# Shaping an antibody Fv against a cyanobacterial DUF4926 protein

The target, a DUF4926 domain-containing protein from Cyanophyceae: MKTPQLLDTIAIVKPISIDRLSLMESEYEFNGTLPVGLVGTIVNIHEHNREIDYLVEFADSDGCEFAIAYLQASEFITLQYELTAA

The starting Fv: VH: QVQLVQSGAEVKKPGASVKVSCKASGYTFTKYAINWMRQAPGQGLEWMGWIIPLVGYTTYADKFQGRVTFTLDTSISTAYMELSRLRSDDTAVYYCARVAGDFSSELGYWGQGTLVTVSS VL: DVVMTQSPLSLPVTLGQPASISCRSSQSLQESPDVNFLHWYLQKPGQSPQLLIYLASNRASGVPDRFSGSGSGTDFTLKISRVEAEDVGVYYCMQSPEVTYTFGQGTKLEIK

Predicted complex (target, then binder):
């Protein structure tokens, strides 16, 4: 288990309500959730009063980024790939 | 067109295990979780858990923890549910399902169901 | 776990008459003013469940407009304005929270 890092690929493990998103287009649906298992990329990490938030960018099926959200580490799992032990 | 096609009916004795397959087509298999439900004869639907195909991460409902295992073969876009130490009250139709789409938490696509009969 | 309670459990209806099914949850399903994590399914005899209504009030694709959903928080209603023979089956409400899915007990609709 390692700390999530910039550019890690993640999958969400909870539905994320659309009201937590910043959508790339204002015409996107205003109700609903991102589904469990949706893949995103960590593009920034913010620490606020000892709490860490991860800015995650999501892409549609064509690879176009459509939404970003701040997530807590408990809301996603990083793609497990073994880093070579140093 | 999204499809989830399940393996055929099975008859098992108590104490055995069963493995039900769910083959997905019409979408990128790793994009959505696969959920498993069951329905005993004349009873309601019961959620068993999910698996996230990209990473193999699983969540099991408490009732099934320790007896159920979800696995994958991503090369053939297939999810599996294995239930061990079968009892007569495990007789049910088992379903796989996925959410309706990118902005959905509702289960919109369901497999046809697999009847598992446990009898001595 | 969220407990979903449907009423009635058995619903005999005359063809062409309205029908109404209630669903209550043990905790609020309201995520925001317009978003409630409550869905309705129909399971016709011998078939897998089919989505009817998502997020309390939105009809799924291909669902006739005689089906409507309403409610918020803990109390939800599915209505059929004029029951047809093809509406026979078991109706389930389902909540879609962060970790688990929970279904109501089902309401069996029959033509009397």
């Amino acid at each position: 288990m390692k700390t999530p890092q910039l550019l890690d690929t993640i999958a969400i493990v909870k539905p994320i309500s659309i009201d937590r998103l910043s959508l790339m287009e204002s015409e996107y649906e205003f109700n609903g959730t991102l589904p469990v298992g949706l893949v995103g990329t960590i593009v920034n990490i913010h620490e606020h009063n000892r709490e860490i938030d991860y800015l995650v960018e999501f892409a549609d099926s064509d690879g176009c980024e459509f939404a970003i959200a701040y997530l807590q580490a408990s809301e996603f799992i990083t793609l497990q790939y073994e880093l070579t032990a140093a | 067109q999204v499809q989830l096609v399940q393996s055929g009916a099975e008859v098992k004795k108590p104490g055995a295990s069963v493995k039900v397959s769910c083959k997905a087509s019409g979408y990128t298999f790793t994009k959505y979780a696969i959920n498993w439900m069951r329905q005993a004869p004349g009873q309601g639907l019961e959620w068993m858990g999910w698996i996230i195909p990209l990473v193999g991460y699983t969540t099991y409902a408490d009732k099934f923890q320790g007896r159920v295992t979800f696995t994958l073969d991503t090369s053939i876009s297939t999810a599996y549910m294995e239930l061990s130490r079968l009892r007569s009250d495990d007789t049910a139709v088992y379903y796989c399902a996925r959410v309706a789409g990118d902005f959905s938490s509702e289960l919109g696509y369901w497999g046809q169901g697999t009847l598992v009969t446990v009898s001595s | 776990d969220v407990v979903m309670t449907q009423s009635p459990l058995s619903l005999p209806v005359t063809l062409g008459q309205p029908a109404s099914i209630s669903c209550r949850s043990s905790q609020s399903l309201q995520e925001s003013p317009d978003v409630n994590f409550l869905h309705w399914y129909l399971q016709k005899p011998g078939q897998s469940p089919q989505l009817l209504i998502y997020l309390a009030s939105n009809r799924a694709s291909g669902v006739p407009d005689r089906f409507s959903g309403s409610g918020s928080g803990t109390d939800f209603t599915l209505k059929i304005s004029r029951v047809e023979a093809e509406d026979v089956g078991v109706y389930y409400c389902m909540q879609s929270p962060e970790v688990t899915y929970t279904f109501g007990q089902g309401t069996k609709l029959e033509i009397k």

The site centres on the target's Thr33 to Gly37 stretch. The heavy chain (HC) covers it and reaches Val13, Ile77 and Leu79, while the light chain (LC) meets Ser17, Asn31 and Thr33. All structures and binding effects here are model predictions, and experiments might show otherwise.

Antibody residues carry HC or LC and are numbered sequentially along each chain; unprefixed residues are the target's. Each step is compared with the parent, the best design so far.

## The rim and the heavy-chain loops

What does LC D34T do, replacing an aspartate with no lasting target contact? Predicted binding is unchanged. The threonine only grazes Asn31, probably too lightly to matter.

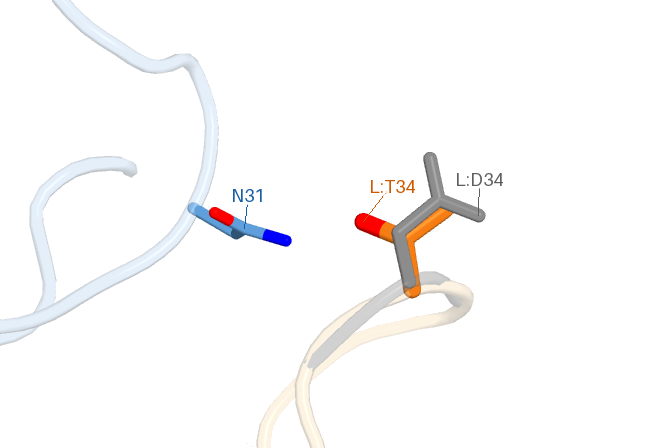
LC D34T near target Asn31, with the old side chain gray, the new one orange and target residues blue. Throughout, dashed lines are the polar contacts of just the one model drawn; a bond that most other predictions lack is treated as absent in the text.

HC Tyr32 rests on Pro35, so what happens when HC Y32F removes its hydroxyl? Little effect is expected. Phenylalanine keeps the contact, suggesting that the ring is enough.

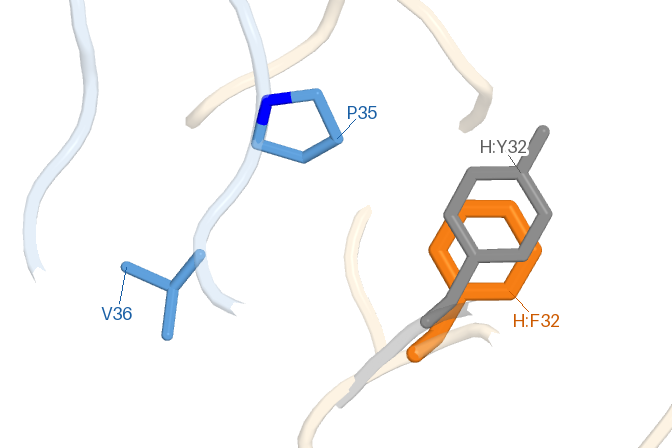
HC Y32F with target Pro35 and Val36.

Does HC S104A matter, given the serine's backbone hydrogen bond to the backbone of Thr33? It is expected neither to help nor to hurt. Alanine makes the same bond, which needs no side-chain hydroxyl.

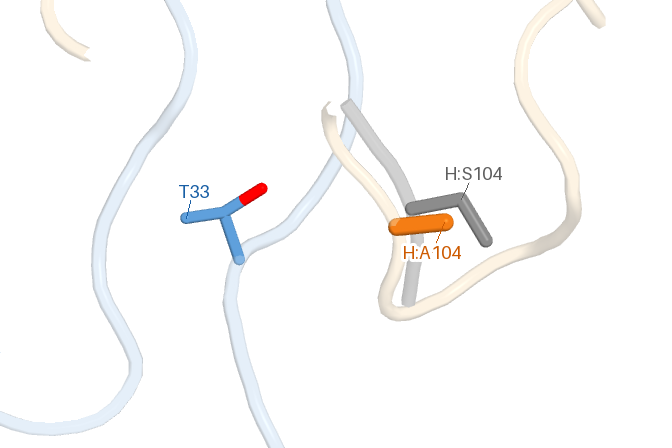
HC S104A beside target Thr33.

What about HC A33L + LC S32Y, enlarging an alanine that sits on Val36 and a serine that brushes Asp19? The pair is expected to hurt. The antibody can no longer be placed reliably on the target, so crowding is only a guess and neither mutation can be singled out.

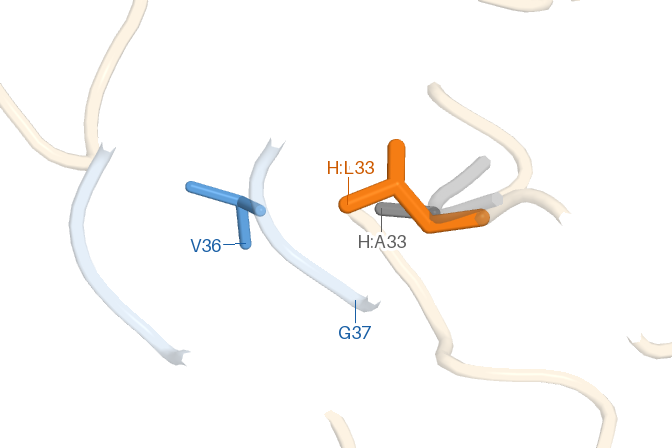
HC A33L with target Val36 and Gly37.

How does HC S104Y fare, putting a ring where serine bonds to Thr33? No real change is predicted. The backbone bond survives again, apparently indifferent to side-chain size.

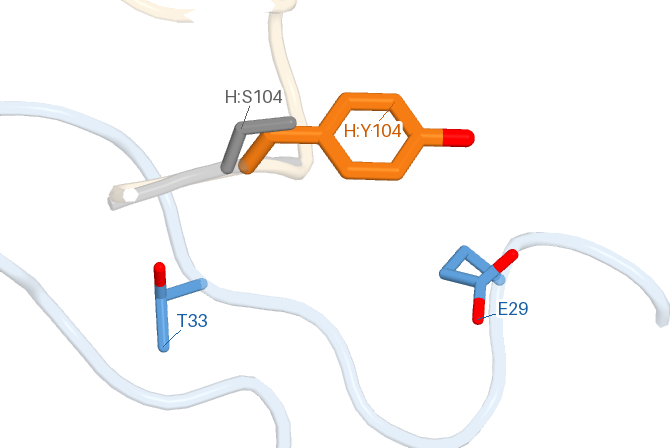
HC S104Y with target Glu29 and Thr33.

## The light-chain loops along Val13 to Asp19

What follows from LC S96N + LC E98G in CDR-L3, where the serine has no regular contact and the glutamate skims Pro15? This step is expected to help greatly, and both mutations enter the parent. The asparagine lightly touches Pro15, and the glycine brushes Val13, Lys14 and Pro15. Elsewhere, LC Glu31 gains a salt bridge to Lys14 and HC Ser105 a hydrogen bond to Thr33. HC Trp50 takes over Val13 from HC Ile52 and HC Tyr57, while HC Leu54 leaves Val39. The Fv may be settling into a better fit, though the credit cannot be divided.

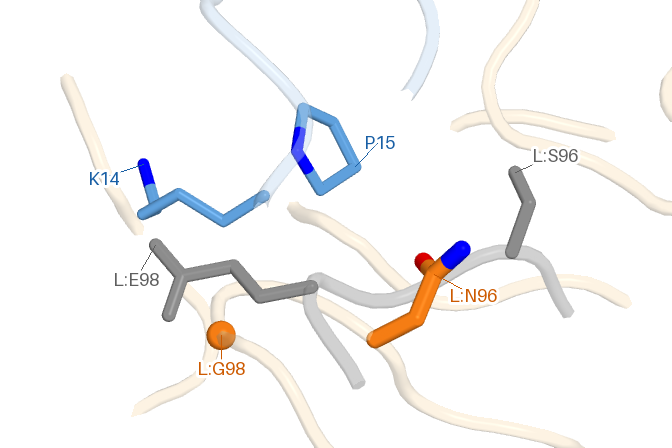
LC S96N + LC E98G with target Lys14 and Pro15.

With LC Ser32 now hydrogen-bonded to Asp19 and LC Val99 against Val13, what does LC S32W + LC V99D do? It is expected to hurt. Tryptophan only grazes Ser17 and Asp19, aspartate only grazes Val13 and Lys14, and LC Glu31 stops packing against Ser17. Losing the bond and putting charge beside a nonpolar residue may outweigh new packing by HC Tyr57 and LC Pro33.

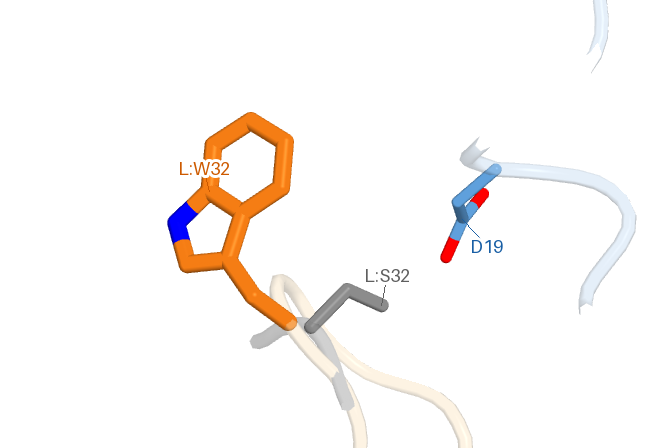
LC S32W beside target Asp19.

And if LC S32G removes the side chain that bonds to Asp19? The mutation is expected to help and is carried forward. Glycine hardly touches Asp19, but LC Pro33 now packs there, the LC Asp34 backbone bonds to it, and LC Glu31 bonds to the Ser17 backbone. HC Ser105 loses its added bond to Thr33. Glycine probably lets CDR-L1 adopt a shape that engages the neighbouring residues.

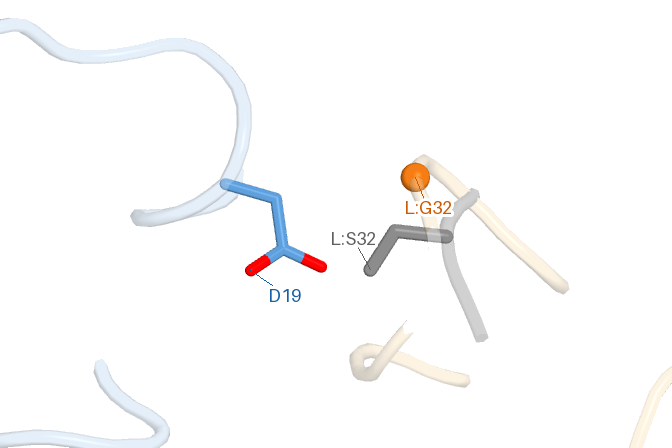
LC S32G beside target Asp19.

## The flanks at Leu79 and Thr33

What comes of HC V55T + HC S104F, changing the valine on Leu79 and the serine bonded to Thr33? Together they are expected to hurt badly. Both contacts persist, and HC Val99 and HC Ser105 even gain some, so the contacts do not explain the drop. A polar hydroxyl against leucine is a plausible cost, since tyrosine was tolerated at HC 104, but neither mutation is tested alone.

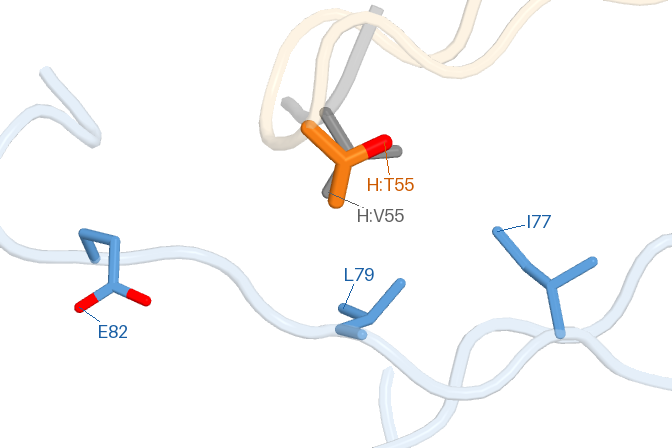
HC V55T with target Ile77, Leu79 and Glu82.

LC Leu55 lies against Thr33, so how does LC L55Y compare? Expect it to hurt a great deal. Tyrosine reaches Asn31 and Gly32 and bonds to the Thr33 backbone, but the pose shifts. CDR-H1 gains contacts at Leu38 and Ala59, while HC Phe103 loses its backbone bond to Thr33, HC Trp50 leaves Val13 and HC Ser105 leaves Pro15. The ring seems to fit only at the expense of the centre.

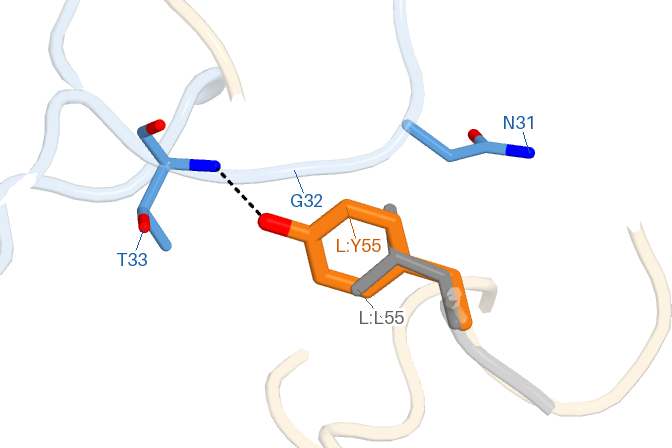
LC L55Y with target Asn31, Gly32 and Thr33, the old binder laid onto the new pose.

## CDR-L1 and its neighbours

What of LC G32Y + LC Y101L, where the glycine brushes Asp19 and the tyrosine brushes Val36? This combination is expected to hurt. Neither replacement keeps a steady contact, LC Glu31 loosens its hold on Ser17, and the LC Asp34 backbone lets go of Asp19. Bulk at LC 32 may distort the loop, although LC Y101L could contribute.

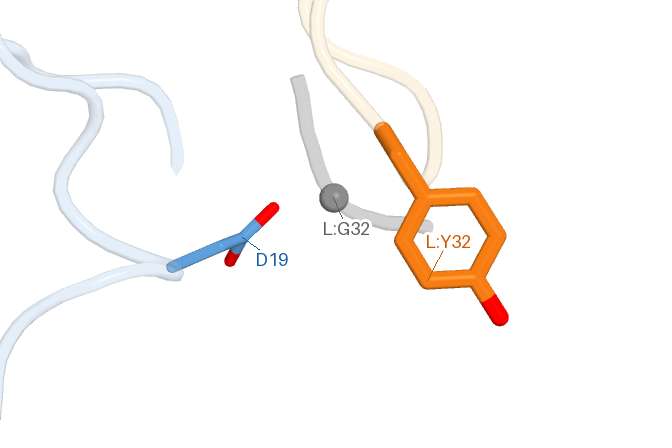
LC G32Y near target Asp19.

How does LC F37I affect a position whose ring spans Pro15, Ser17 and Thr33? The swap is expected to hurt. Isoleucine reaches only Thr33, LC Glu31 loses its hydrogen bonds to Ser17, and HC Ile52 leaves Val36. A broad, flat ring is probably better at bridging these target loops.

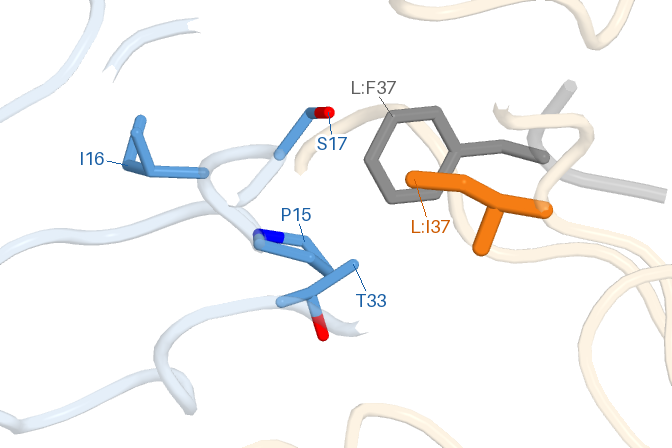
LC F37I with target Pro15, Ile16, Ser17 and Thr33.

What does HC S104D + LC V35I do, when the serine bonds to Thr33 and the valine touches Ser17 and bonds through its backbone to Asp19? It is expected to hurt. Aspartate keeps the Thr33 bond, while isoleucine packs against Ser17 and Ile18 but loses the Asp19 bond. That loss or the added negative charge could be responsible.

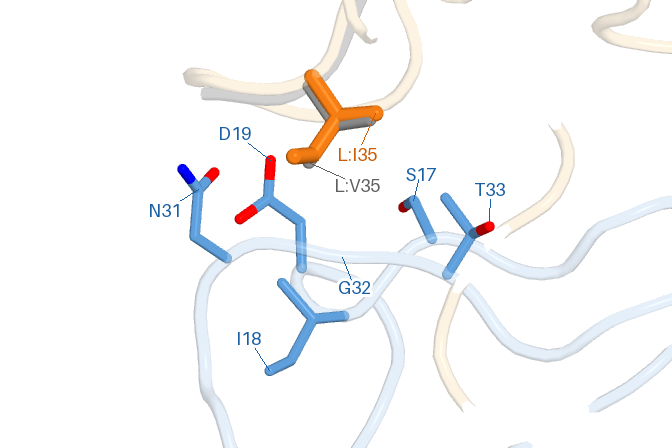
LC V35I with target Ser17, Ile18, Asp19 and Asn31 to Thr33.

LC Asp34 bonds through its backbone to the like-charged Asp19, and LC Pro97 does so to Lys14, so what does LC D34N + LC P97L change? Predicted binding stays about level. Asparagine removes the repulsion, keeps the backbone bond and adds packing and a side-chain bond to Asp19. Leucine loses the Lys14 bond and merely skims Lys14 and Pro15. The effects may cancel, or both may be small.

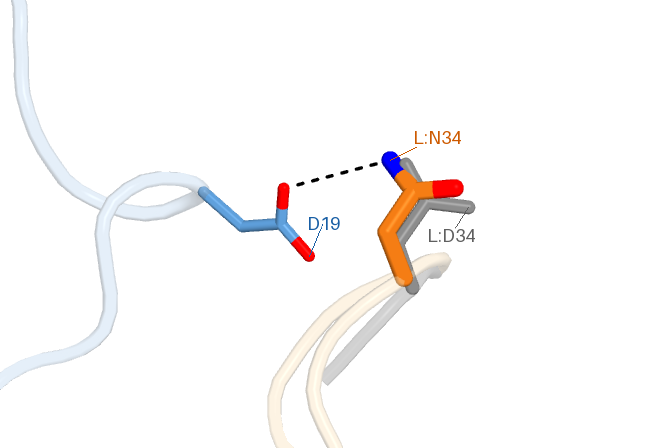
LC D34N beside target Asp19.

## CDR-H2 and the tip of CDR-L1

Does HC P53V matter, when the proline has no steady target contact? It is expected to help, and joins the parent. Valine makes no steady contact either, though HC Ser105 regains its bond to Thr33. That bond also returns in several poorer variants, so it is a weak explanation. Freeing the backbone from proline's ring may let CDR-H2 sit better.

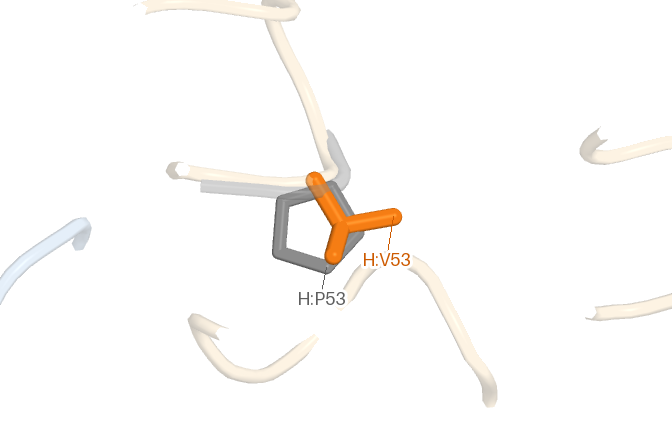
HC P53V, with no target residue close enough to draw.

What happens when LC G32I replaces the glycine that grazes Asp19? This is expected to hurt severely. Isoleucine packs against Asp19 and HC Phe103 gains Ile18, but LC Pro33 and the LC Asp34 backbone lose Asp19, and LC Glu31 loses a bond to Ser17. A branched side chain probably prevents the loop shape that glycine allows.

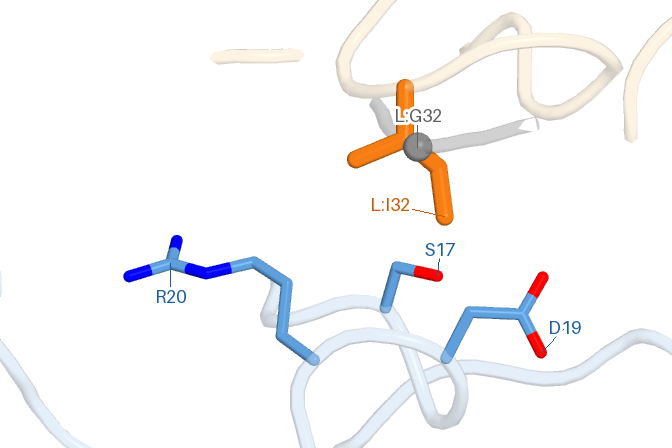
LC G32I with target Ser17, Asp19 and Arg20.

What does LC D34R do by reversing the charge next to Asp19? No appreciable effect is expected. Arginine keeps the backbone bond, packs against Asp19 and forms salt bridges with Asp19 and Glu29. Perhaps the cost of desolvating and ordering the long side chain offsets the attraction.

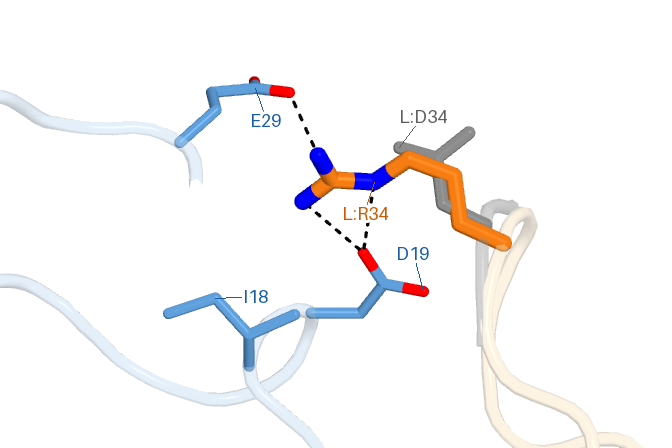
LC D34R with target Ile18, Asp19 and Glu29.

How about LC D34S + LC P97F, at the positions whose backbones bond to Asp19 and Lys14? The prediction is essentially unchanged. Serine keeps its backbone bond and adds a side-chain bond to Asp19, while phenylalanine only brushes Lys14. A small gain may balance a small loss.

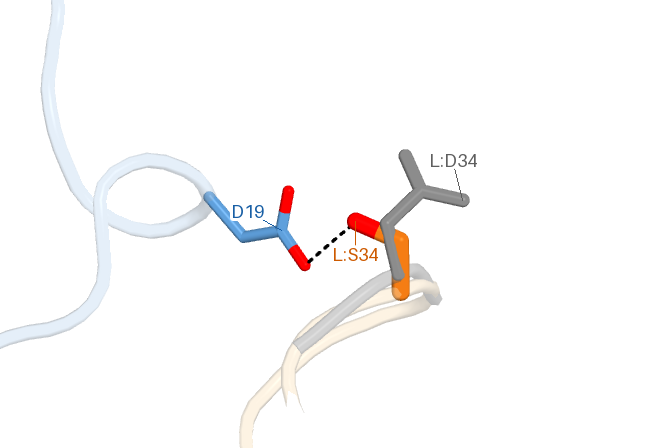
LC D34S beside target Asp19.

## The whole interface

The best design carries HC P53V + LC S32G + LC S96N + LC E98G. It is predicted to bind far better than the start, with moderate confidence in the modelled interface.

Its sequence: VH: QVQLVQSGAEVKKPGASVKVSCKASGYTFTKYAINWMRQAPGQGLEWMGWIIVLVGYTTYADKFQGRVTFTLDTSISTAYMELSRLRSDDTAVYYCARVAGDFSSELGYWGQGTLVTVSS VL: DVVMTQSPLSLPVTLGQPASISCRSSQSLQEGPDVNFLHWYLQKPGQSPQLLIYLASNRASGVPDRFSGSGSGTDFTLKISRVEAEDVGVYYCMQNPGVTYTFGQGTKLEIK

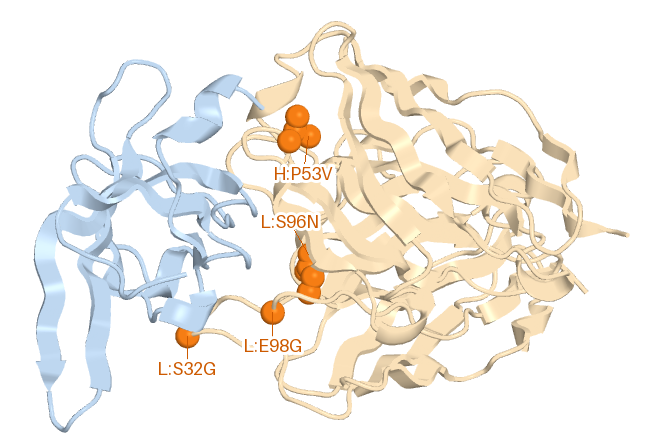
The final complex, with the target pale blue, the binder pale orange and side chains that differ from the start as orange spheres.

The predictions favor a nonpolar heavy-chain face, with HC Trp50 and HC Ile52 around Val36, HC Val55 on Leu79 and Leu83, HC Tyr57 on Ile77, and HC Phe103 against Phe30, Leu34 and Phe66. The backbone of HC 103 to 105 holds Thr33, and HC 104 accepts serine, alanine or tyrosine. Behind this face, valine is preferred to proline at HC 53.

On the light chain they favor glycine at LC 32, which appears to let LC Glu31 grip Ser17 and the following backbone meet Asp19. LC Glu31 also pairs its charge with Lys14 and Arg20. An aromatic ring suits LC 37, leucine suits LC 55, and LC Asn96 and LC Gly98 are favored as a pair. Extra side-chain bonds at LC 34 bring no evident gain.

The predictions argue against bulk at LC 32, tyrosine at LC 55 and loss of the LC 37 ring. Less certainly, since these changes came only in pairs, they disfavor polar replacements for HC Val55 and LC Val99.